# Shaping a minibinder against putative enoyl-CoA hydratase 1

Our target was putative enoyl-CoA hydratase 1. Its site consisted mostly of loops, flanked by short stretches of helix and strand, and our binder was a helical miniprotein of 64 residues.

Target sequence: MSETTTAKTVVPFDEVKNLAGTDLGVTEWREVTQQMIDTFADATDDHQWIHTDPERAKDGPFGAPIAHGFLTLSLIIPFWSELFDVSGVKTKVNYGLDKVRFTSPVKVGSRIRMQITVKEVSEVKGNGLHLVADGTIEIEGQERPAVVATFLSRFYA

Starting binder: RTALEKRLLAVIEDYADENGFNVFYAEAVLDTFLKQSGGQIRSPENGIRMLEAYLEKHHDAFEQ

Structure prediction before any mutation:
Amino acid sequence: MSETTTAKTVVPFDEVKNLAGTDLGVTEWREVTQQMIDTFADATDDHQWIHTDPERAKDGPFGAPIAHGFLTLSLIIPFWSELFDVSGVKTKVNYGLDKVRFTSPVKVGSRIRMQITVKEVSEVKGNGLHLVADGTIEIEGQERPAVVATFLSRFYA
Amino acid sequence: RTALEKRLLAVIEDYADENGFNVFYAEAVLDTFLKQSGGQIRSPENGIRMLEAYLEKHHDAFEQ
């Protein structure tokens, strides 16, 4: 049995810089469902059969429908919220990404989770902090991850 | 990975490079091919030809 989930880290604004170089742990497993994929397909106008046609995908080169890579990436949002929060701020900004690699397909019904390490925290204008994090989205039962990404968050007090 | 599986993986990786699909997904394609067809492989050369036909059969999965 794997370790239990990592407790959420919540720190005040003035302590965020102390997290540079720390491992925030791993989230709970989250199932990727066909409904999630179909909703994402509708939102993004990408209904390619490898994502949205279970009968055809069953006989295809992935053996099942797979999530869009960007759907898997977008789950950084709930995964990040699960492991980290900051108090004493007026604004939290999903600022962007640096390197992203889509390293394995995520079949429908797979469970995924994210491991997050805080790489850097630096000060920015406007009484703000720029946080750089590395995230690895893991697939249950598989060593190769679904996504590796560096993501950027900002906080303004 | 067996020696045959490494050769088959290389074929998929070359196909991915030539056709512009994500080469990181080659492992997943190999696993699916082996599950669907691996019991029918008679020789390494036969396995390669079967894989090439499989990739052609599914070419539209790899179109961007």

Every structure and every change in binding here was computed, not measured.

At the start, the binder's second helix lay across target Pro61, Phe62 and Arg101 to Pro105, while its third helix reached target Gln48, Trp49 and Pro61. Each design was made from the best so far, which I'll call the reference. Residues belong to the binder unless I assign them to the target; note that both chains had a Phe62.

## The two contact helices

With Glu27→Phe/Met50→Ile, predicted binding improved. Phe27 rested against target Arg144, as the glutamate had, and a flat ring may suit arginine's flat guanidinium group. Position 50 made no lasting contact either way, and His58 lost its hydrogen bond to the backbone of target Asp59. We cannot divide the credit, and both substitutions entered the reference.

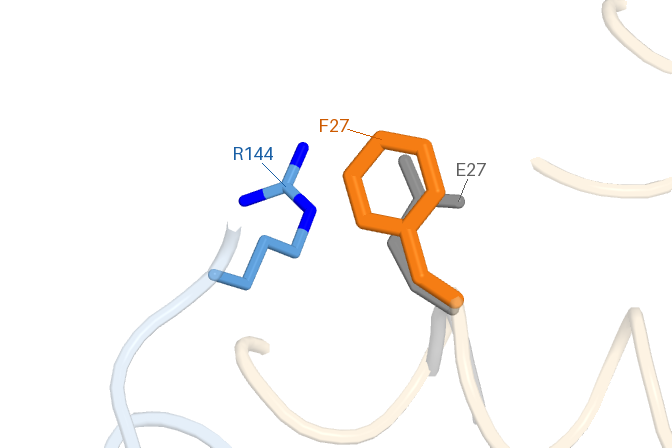
Glu27→Phe beside target Arg144, with the old side chain in gray, the new in orange and target residues in blue. Dashes in these pictures mark polar contacts in a single prediction; the description keeps to bonds found in a majority of the models.

Next came Phe27→Glu/Thr32→Ile, predicted to bind far more weakly than the reference, with no reliable placement on the target. Thr32 had hydrogen-bonded to the backbone of target Pro61, which isoleucine's side chain cannot do, and the ring beside target Arg144 was gone too.

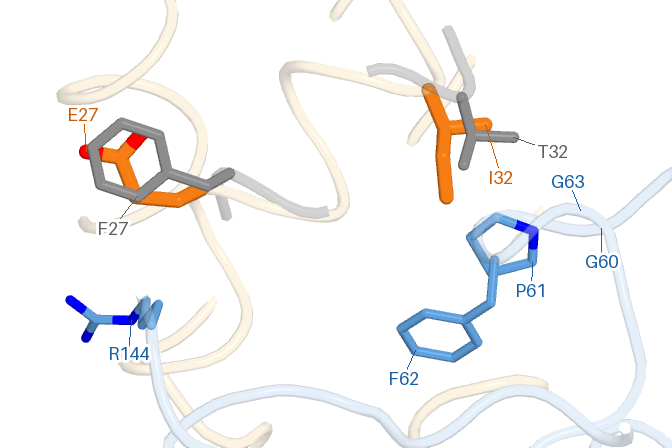
Phe27→Glu/Thr32→Ile with target Pro61, Phe62 and Arg144.

The modelled interface for Phe62→Tyr/Gln64→Glu was likely far worse than the reference's. Its arrangement was uncertain. Binder Phe62 had nestled against target Pro61 and Phe62, whereas Gln64 had no stable contact, so an added hydroxyl in that nonpolar patch is a plausible cause.

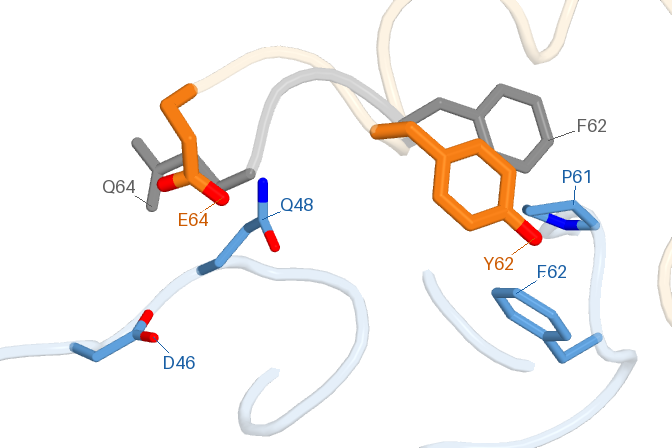
Phe62→Tyr/Gln64→Glu with target Gln48, Pro61 and Phe62.

The Ala28→Pro/Asp60→Glu variant was expected to bind much less strongly, and found no convincing position. Proline probably disturbed the helix where Ala28 met target Pro105. The longer glutamate may also have upset the fit Asp60 had against target Trp49 and its salt bridge to target Arg56.

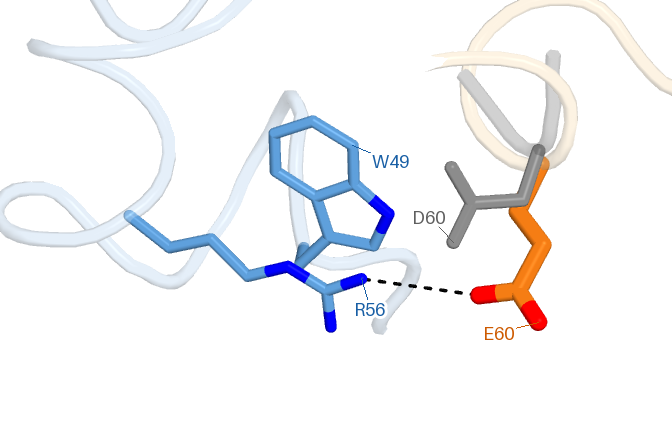
Asp60→Glu with target Trp49 and Arg56.

In the presence of Asn22→Ser/Phe62→Tyr, computed binding appeared greatly diminished. Again no dependable complex emerged. Serine may be too short to keep Asn22's hydrogen bond to the backbone of target Phe102, although Tyr62's recurrence made it suspect too.

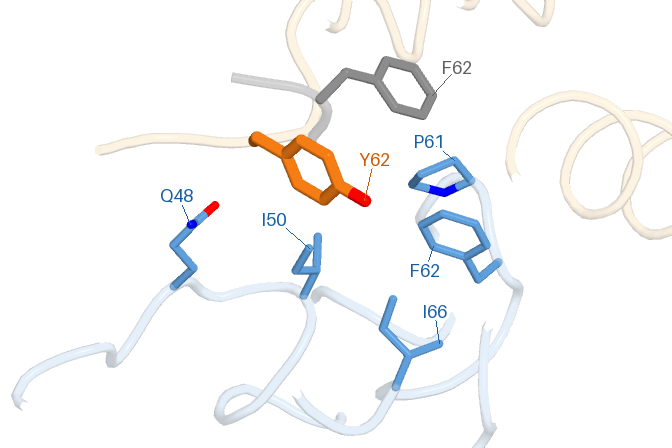
Phe62→Tyr with target Ile50, Pro61 and Phe62.

## Along the second helix

Predicted binding with Phe27→Ile/Gln36→Arg worsened. Ile27 still touched target Arg144. Arg36 kept glutamine's hydrogen bonds to the backbone of target Lys58 and Gly60 and added target Asp59, while Phe24's backbone bonded to target Arg144. However, Thr32's hydrogen bond and Tyr54's contact with target Pro61 vanished, as did Asp60's backbone bond to target Gln48. The losses apparently outweighed the gains.

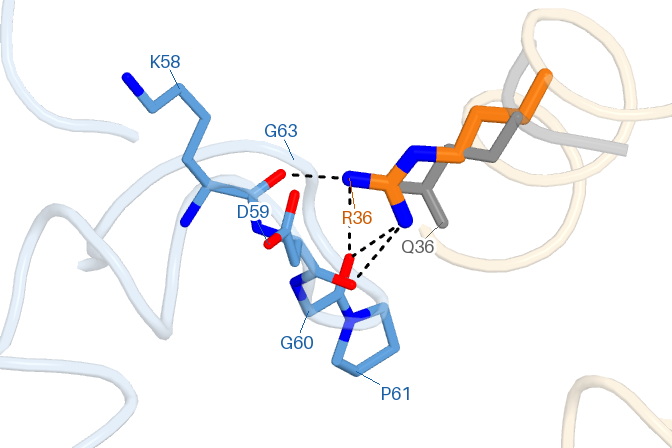
Gln36→Arg with target Lys58, Asp59 and Gly60.

Phe21→Ala/Phe24→Asp gave a binder predicted to bind more strongly, and it became the reference. Position 21 had no persistent contact before or after, and Asp24 leaned on target Thr103 just as phenylalanine had. Those contacts don't explain the gain, though a negative charge may suit nearby target Arg101.

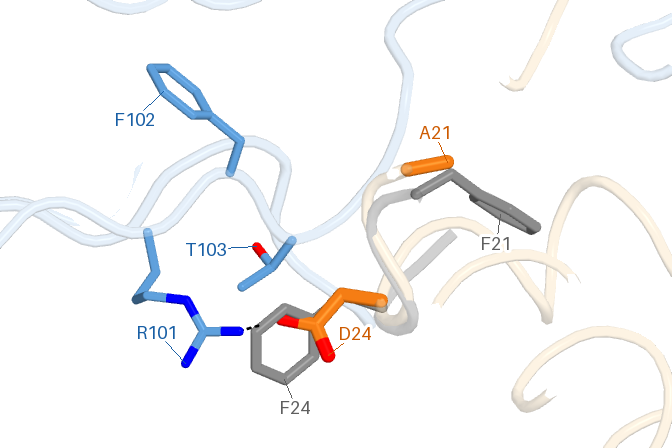
Phe21→Ala/Phe24→Asp with target Arg101, Phe102 and Thr103.

For Ala28→Tyr/Ala61→Val, the computed interface was likely worse. Tyr28 stayed against target Pro105 and added hydrogen bonds to target Ser104 and Gln142, while Val61 newly reached target Ile50. Yet Tyr25 lost target Phe102, His58 lost target Gly60, and Asp60 no longer lay against target Trp49. The added bulk may have nudged these neighbors away.

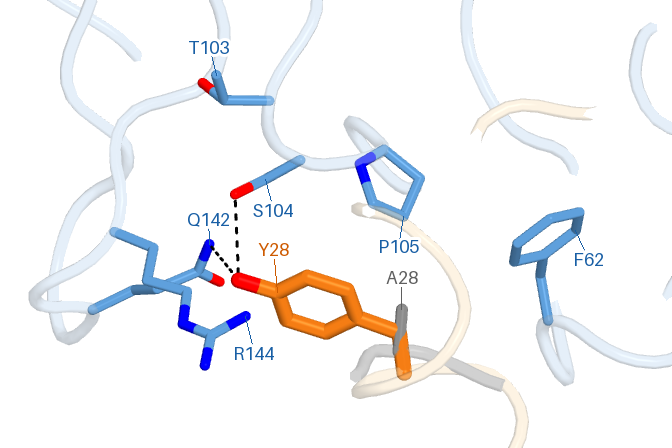
Ala28→Tyr with target Ser104, Pro105 and Gln142.

The Thr32→Ser/Gln36→Asn variant probably bound far less strongly, by prediction. Ser32 still touched target Phe62 but lost both packing and hydrogen bonding with target Pro61, and Asn36 no longer reached the backbone of target Gly60. Each side chain was just a carbon smaller, suggesting that shape and reach mattered alongside the polar group.

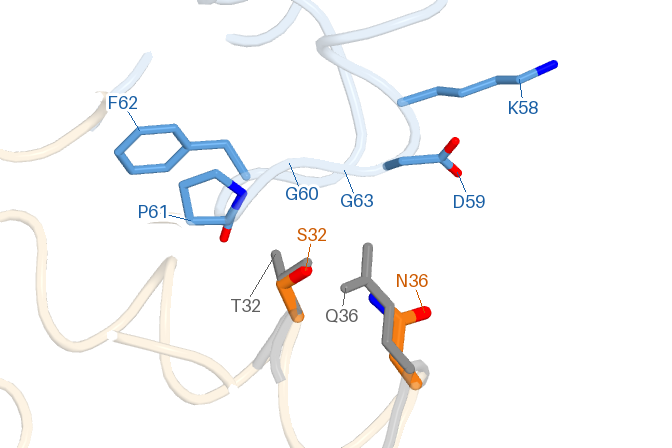
Thr32→Ser/Gln36→Asn with the target loop around Gly60, Pro61 and Phe62.

With Phe27→Leu/Glu63→Phe, modelled binding appeared sharply diminished. Leu27 remained against target Arg144, position 63 still only grazed target Gln48, and Gln36 even gained a bond to the backbone of target Lys58. The contacts leave this drop unexplained.

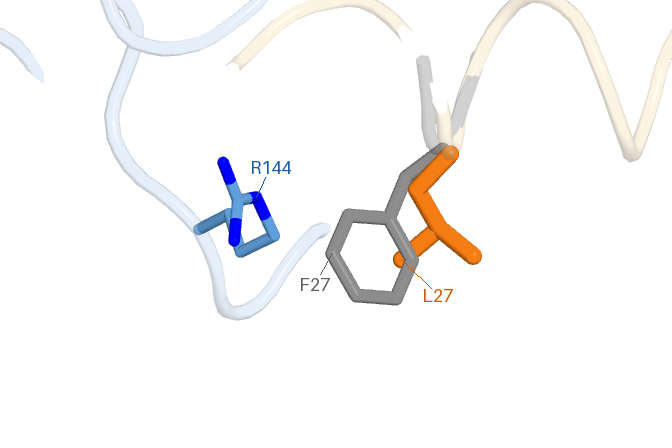
Phe27→Leu beside target Arg144.

Binding with Ala28→Phe/Thr32→Val was predicted to worsen. Phe28 extended beyond target Pro105 to target Phe62 and Lys107. Valine, shaped much like threonine, preserved the packing at position 32 but lacked the hydroxyl that bonded to target Pro61. That loss, or crowding at position 28, could have been responsible.

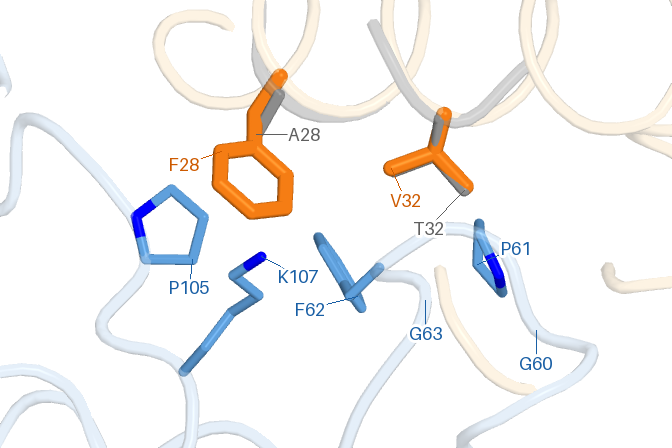
Ala28→Phe/Thr32→Val with target Pro61, Phe62, Pro105 and Lys107.

## The polar rim and the aromatic contacts

The Gln36→Glu/Glu63→Met design was computed to bind far more weakly than the reference. Glutamate lacks glutamine's hydrogen-bond donor, and the bond to the backbone of target Gly60 dwindled to a glancing touch. Met63 lost the faint contact with target Gln48, and Tyr54 left target Pro61.

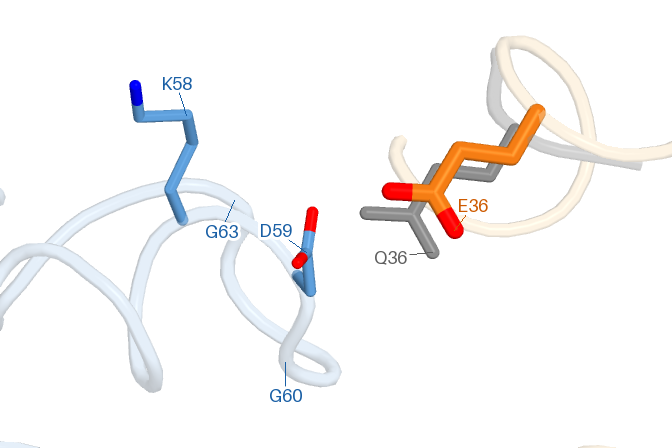
Gln36→Glu with target Lys58, Asp59 and Gly60.

The predicted interface for Tyr25→Met/Asp60→Gln was likely much worse, and the binder could not be placed with confidence. Tyr25 had spread across target Phe62 and Phe102 to Pro105, while Asp60 had bonded to target Gln48, Trp49 and Arg56. Removing a broad ring and a salt bridge together probably loosened both helices' hold.

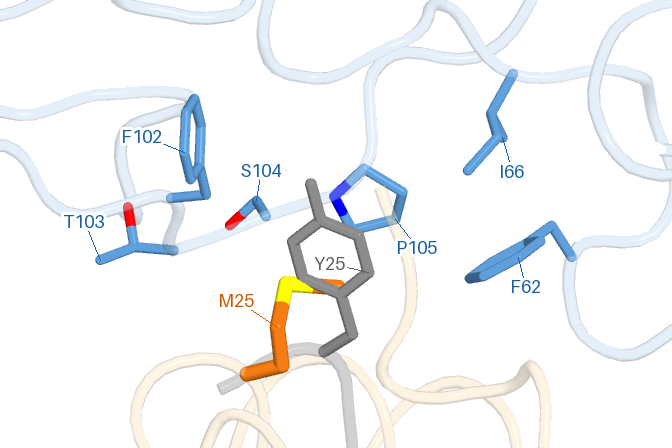
Tyr25→Met with target Phe62, Phe102 and Pro105.

The Phe27→Gln/Phe62→Met variant was expected to bind less strongly. Gln27 no longer held against target Arg144, nor Met62 against target Pro61. Flexible chains seemed to cover these surfaces less well than rigid rings.

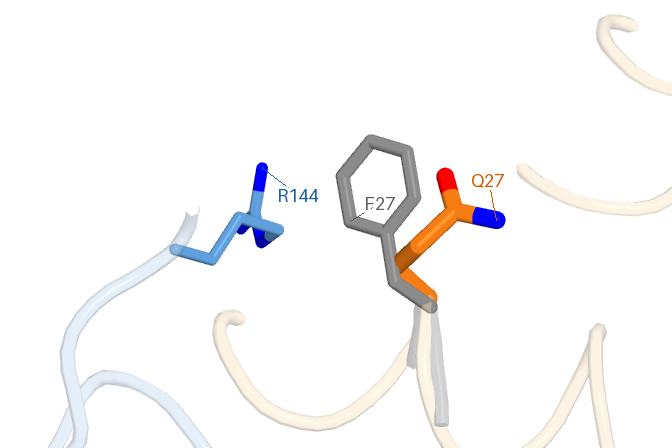
Phe27→Gln with target Arg144.

In the presence of Phe27→Asp/Thr32→Arg, predicted binding appeared greatly reduced, with no trustworthy bound arrangement. Aspartate removed the ring beside target Arg144, and arginine was probably too large for threonine's place against target Pro61 and Phe62.

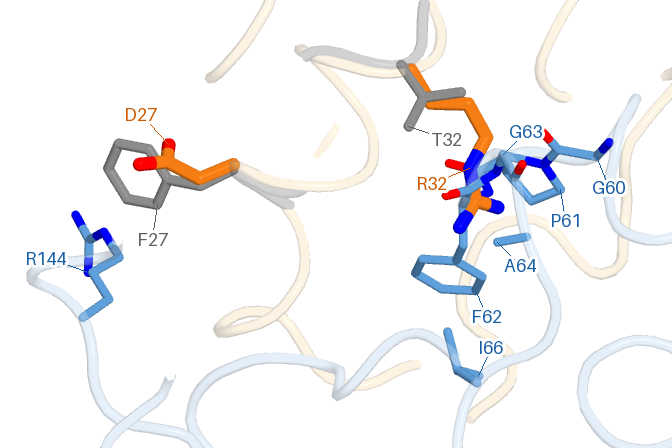
Phe27→Asp/Thr32→Arg laid onto the reference's pose, with target Pro61, Phe62 and Arg144.

Computed binding with Asn22→Met/Asp24→Gln worsened greatly. Met22 exchanged the hydrogen bond to the backbone of target Phe102 for nonpolar contact with target Phe62. Gln24 lacked the negative charge and merely brushed target Phe102 and Thr103. Either change could have loosened this edge of the interface.

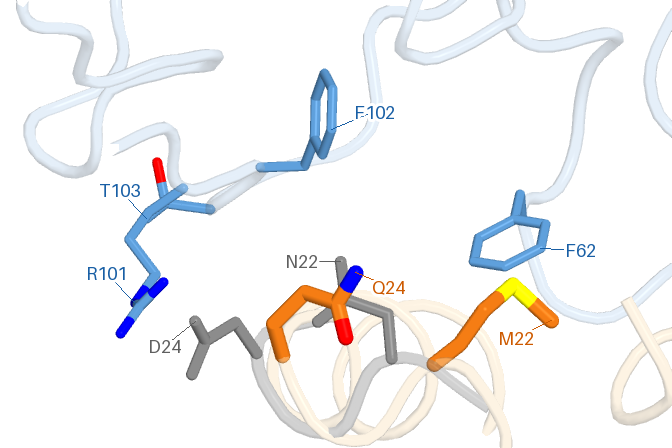
Asn22→Met/Asp24→Gln with target Phe62, Arg101, Phe102 and Thr103.

Ala16→Phe/His58→Tyr gave a binder predicted to bind more strongly than the reference, and both substitutions were kept. Tyr58 retained histidine's contacts with target Asp59, Gly60 and Pro61 and also reached target Trp49. Gln36 gained a bond to the backbone of target Asp59 and binder Phe62 met target Phe62, although Val29 stopped packing against target Pro61, and Asp60 against target Trp49. Position 16 made no lasting contact, so the larger ring at 58 is the likelier explanation, though it was never tested alone.

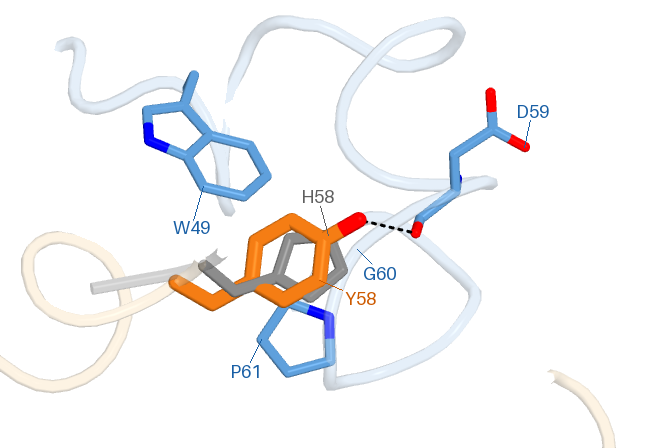
His58→Tyr with target Trp49, Asp59, Gly60 and Pro61.

## The interface as a whole

That design was the best overall, carrying Ala16→Phe/Phe21→Ala/Phe24→Asp/Glu27→Phe/Met50→Ile/His58→Tyr. It was predicted to bind far better than the start, through a confidently modelled interface in which Asp24 formed a salt bridge with target Arg101.

Final binder: RTALEKRLLAVIEDYFDENGANVDYAFAVLDTFLKQSGGQIRSPENGIRILEAYLEKYHDAFEQ

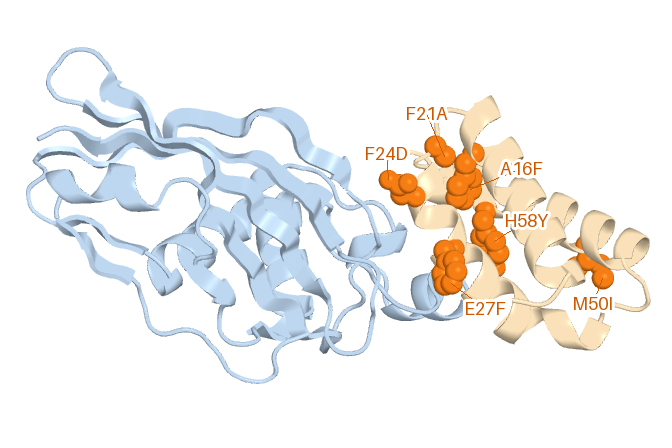
The final complex, with the target pale blue, the binder pale orange and side chains that differ from the start as orange spheres.

So what does this target want? Substitutions came in pairs, so each preference is an inference. The predictions favored aromatic side chains at the main contacts: Tyr25 across target Phe102 to Pro105, Phe27 against target Arg144, Tyr58 against target Trp49, and Phe62 on target Pro61. They favored polar groups of the proper length to reach the target's backbone, namely Asn22, Thr32 and Gln36, and aspartates at 24 and 60 facing target arginines.

They also favored keeping alanine at 28 and 61 and glutamate at 63. Designs fared worse with bulk or proline at 28, tyrosine at 62, or any replacement tried for Thr32, and extra contacts generally did not pay when established hydrogen bonds and packing were lost along the way.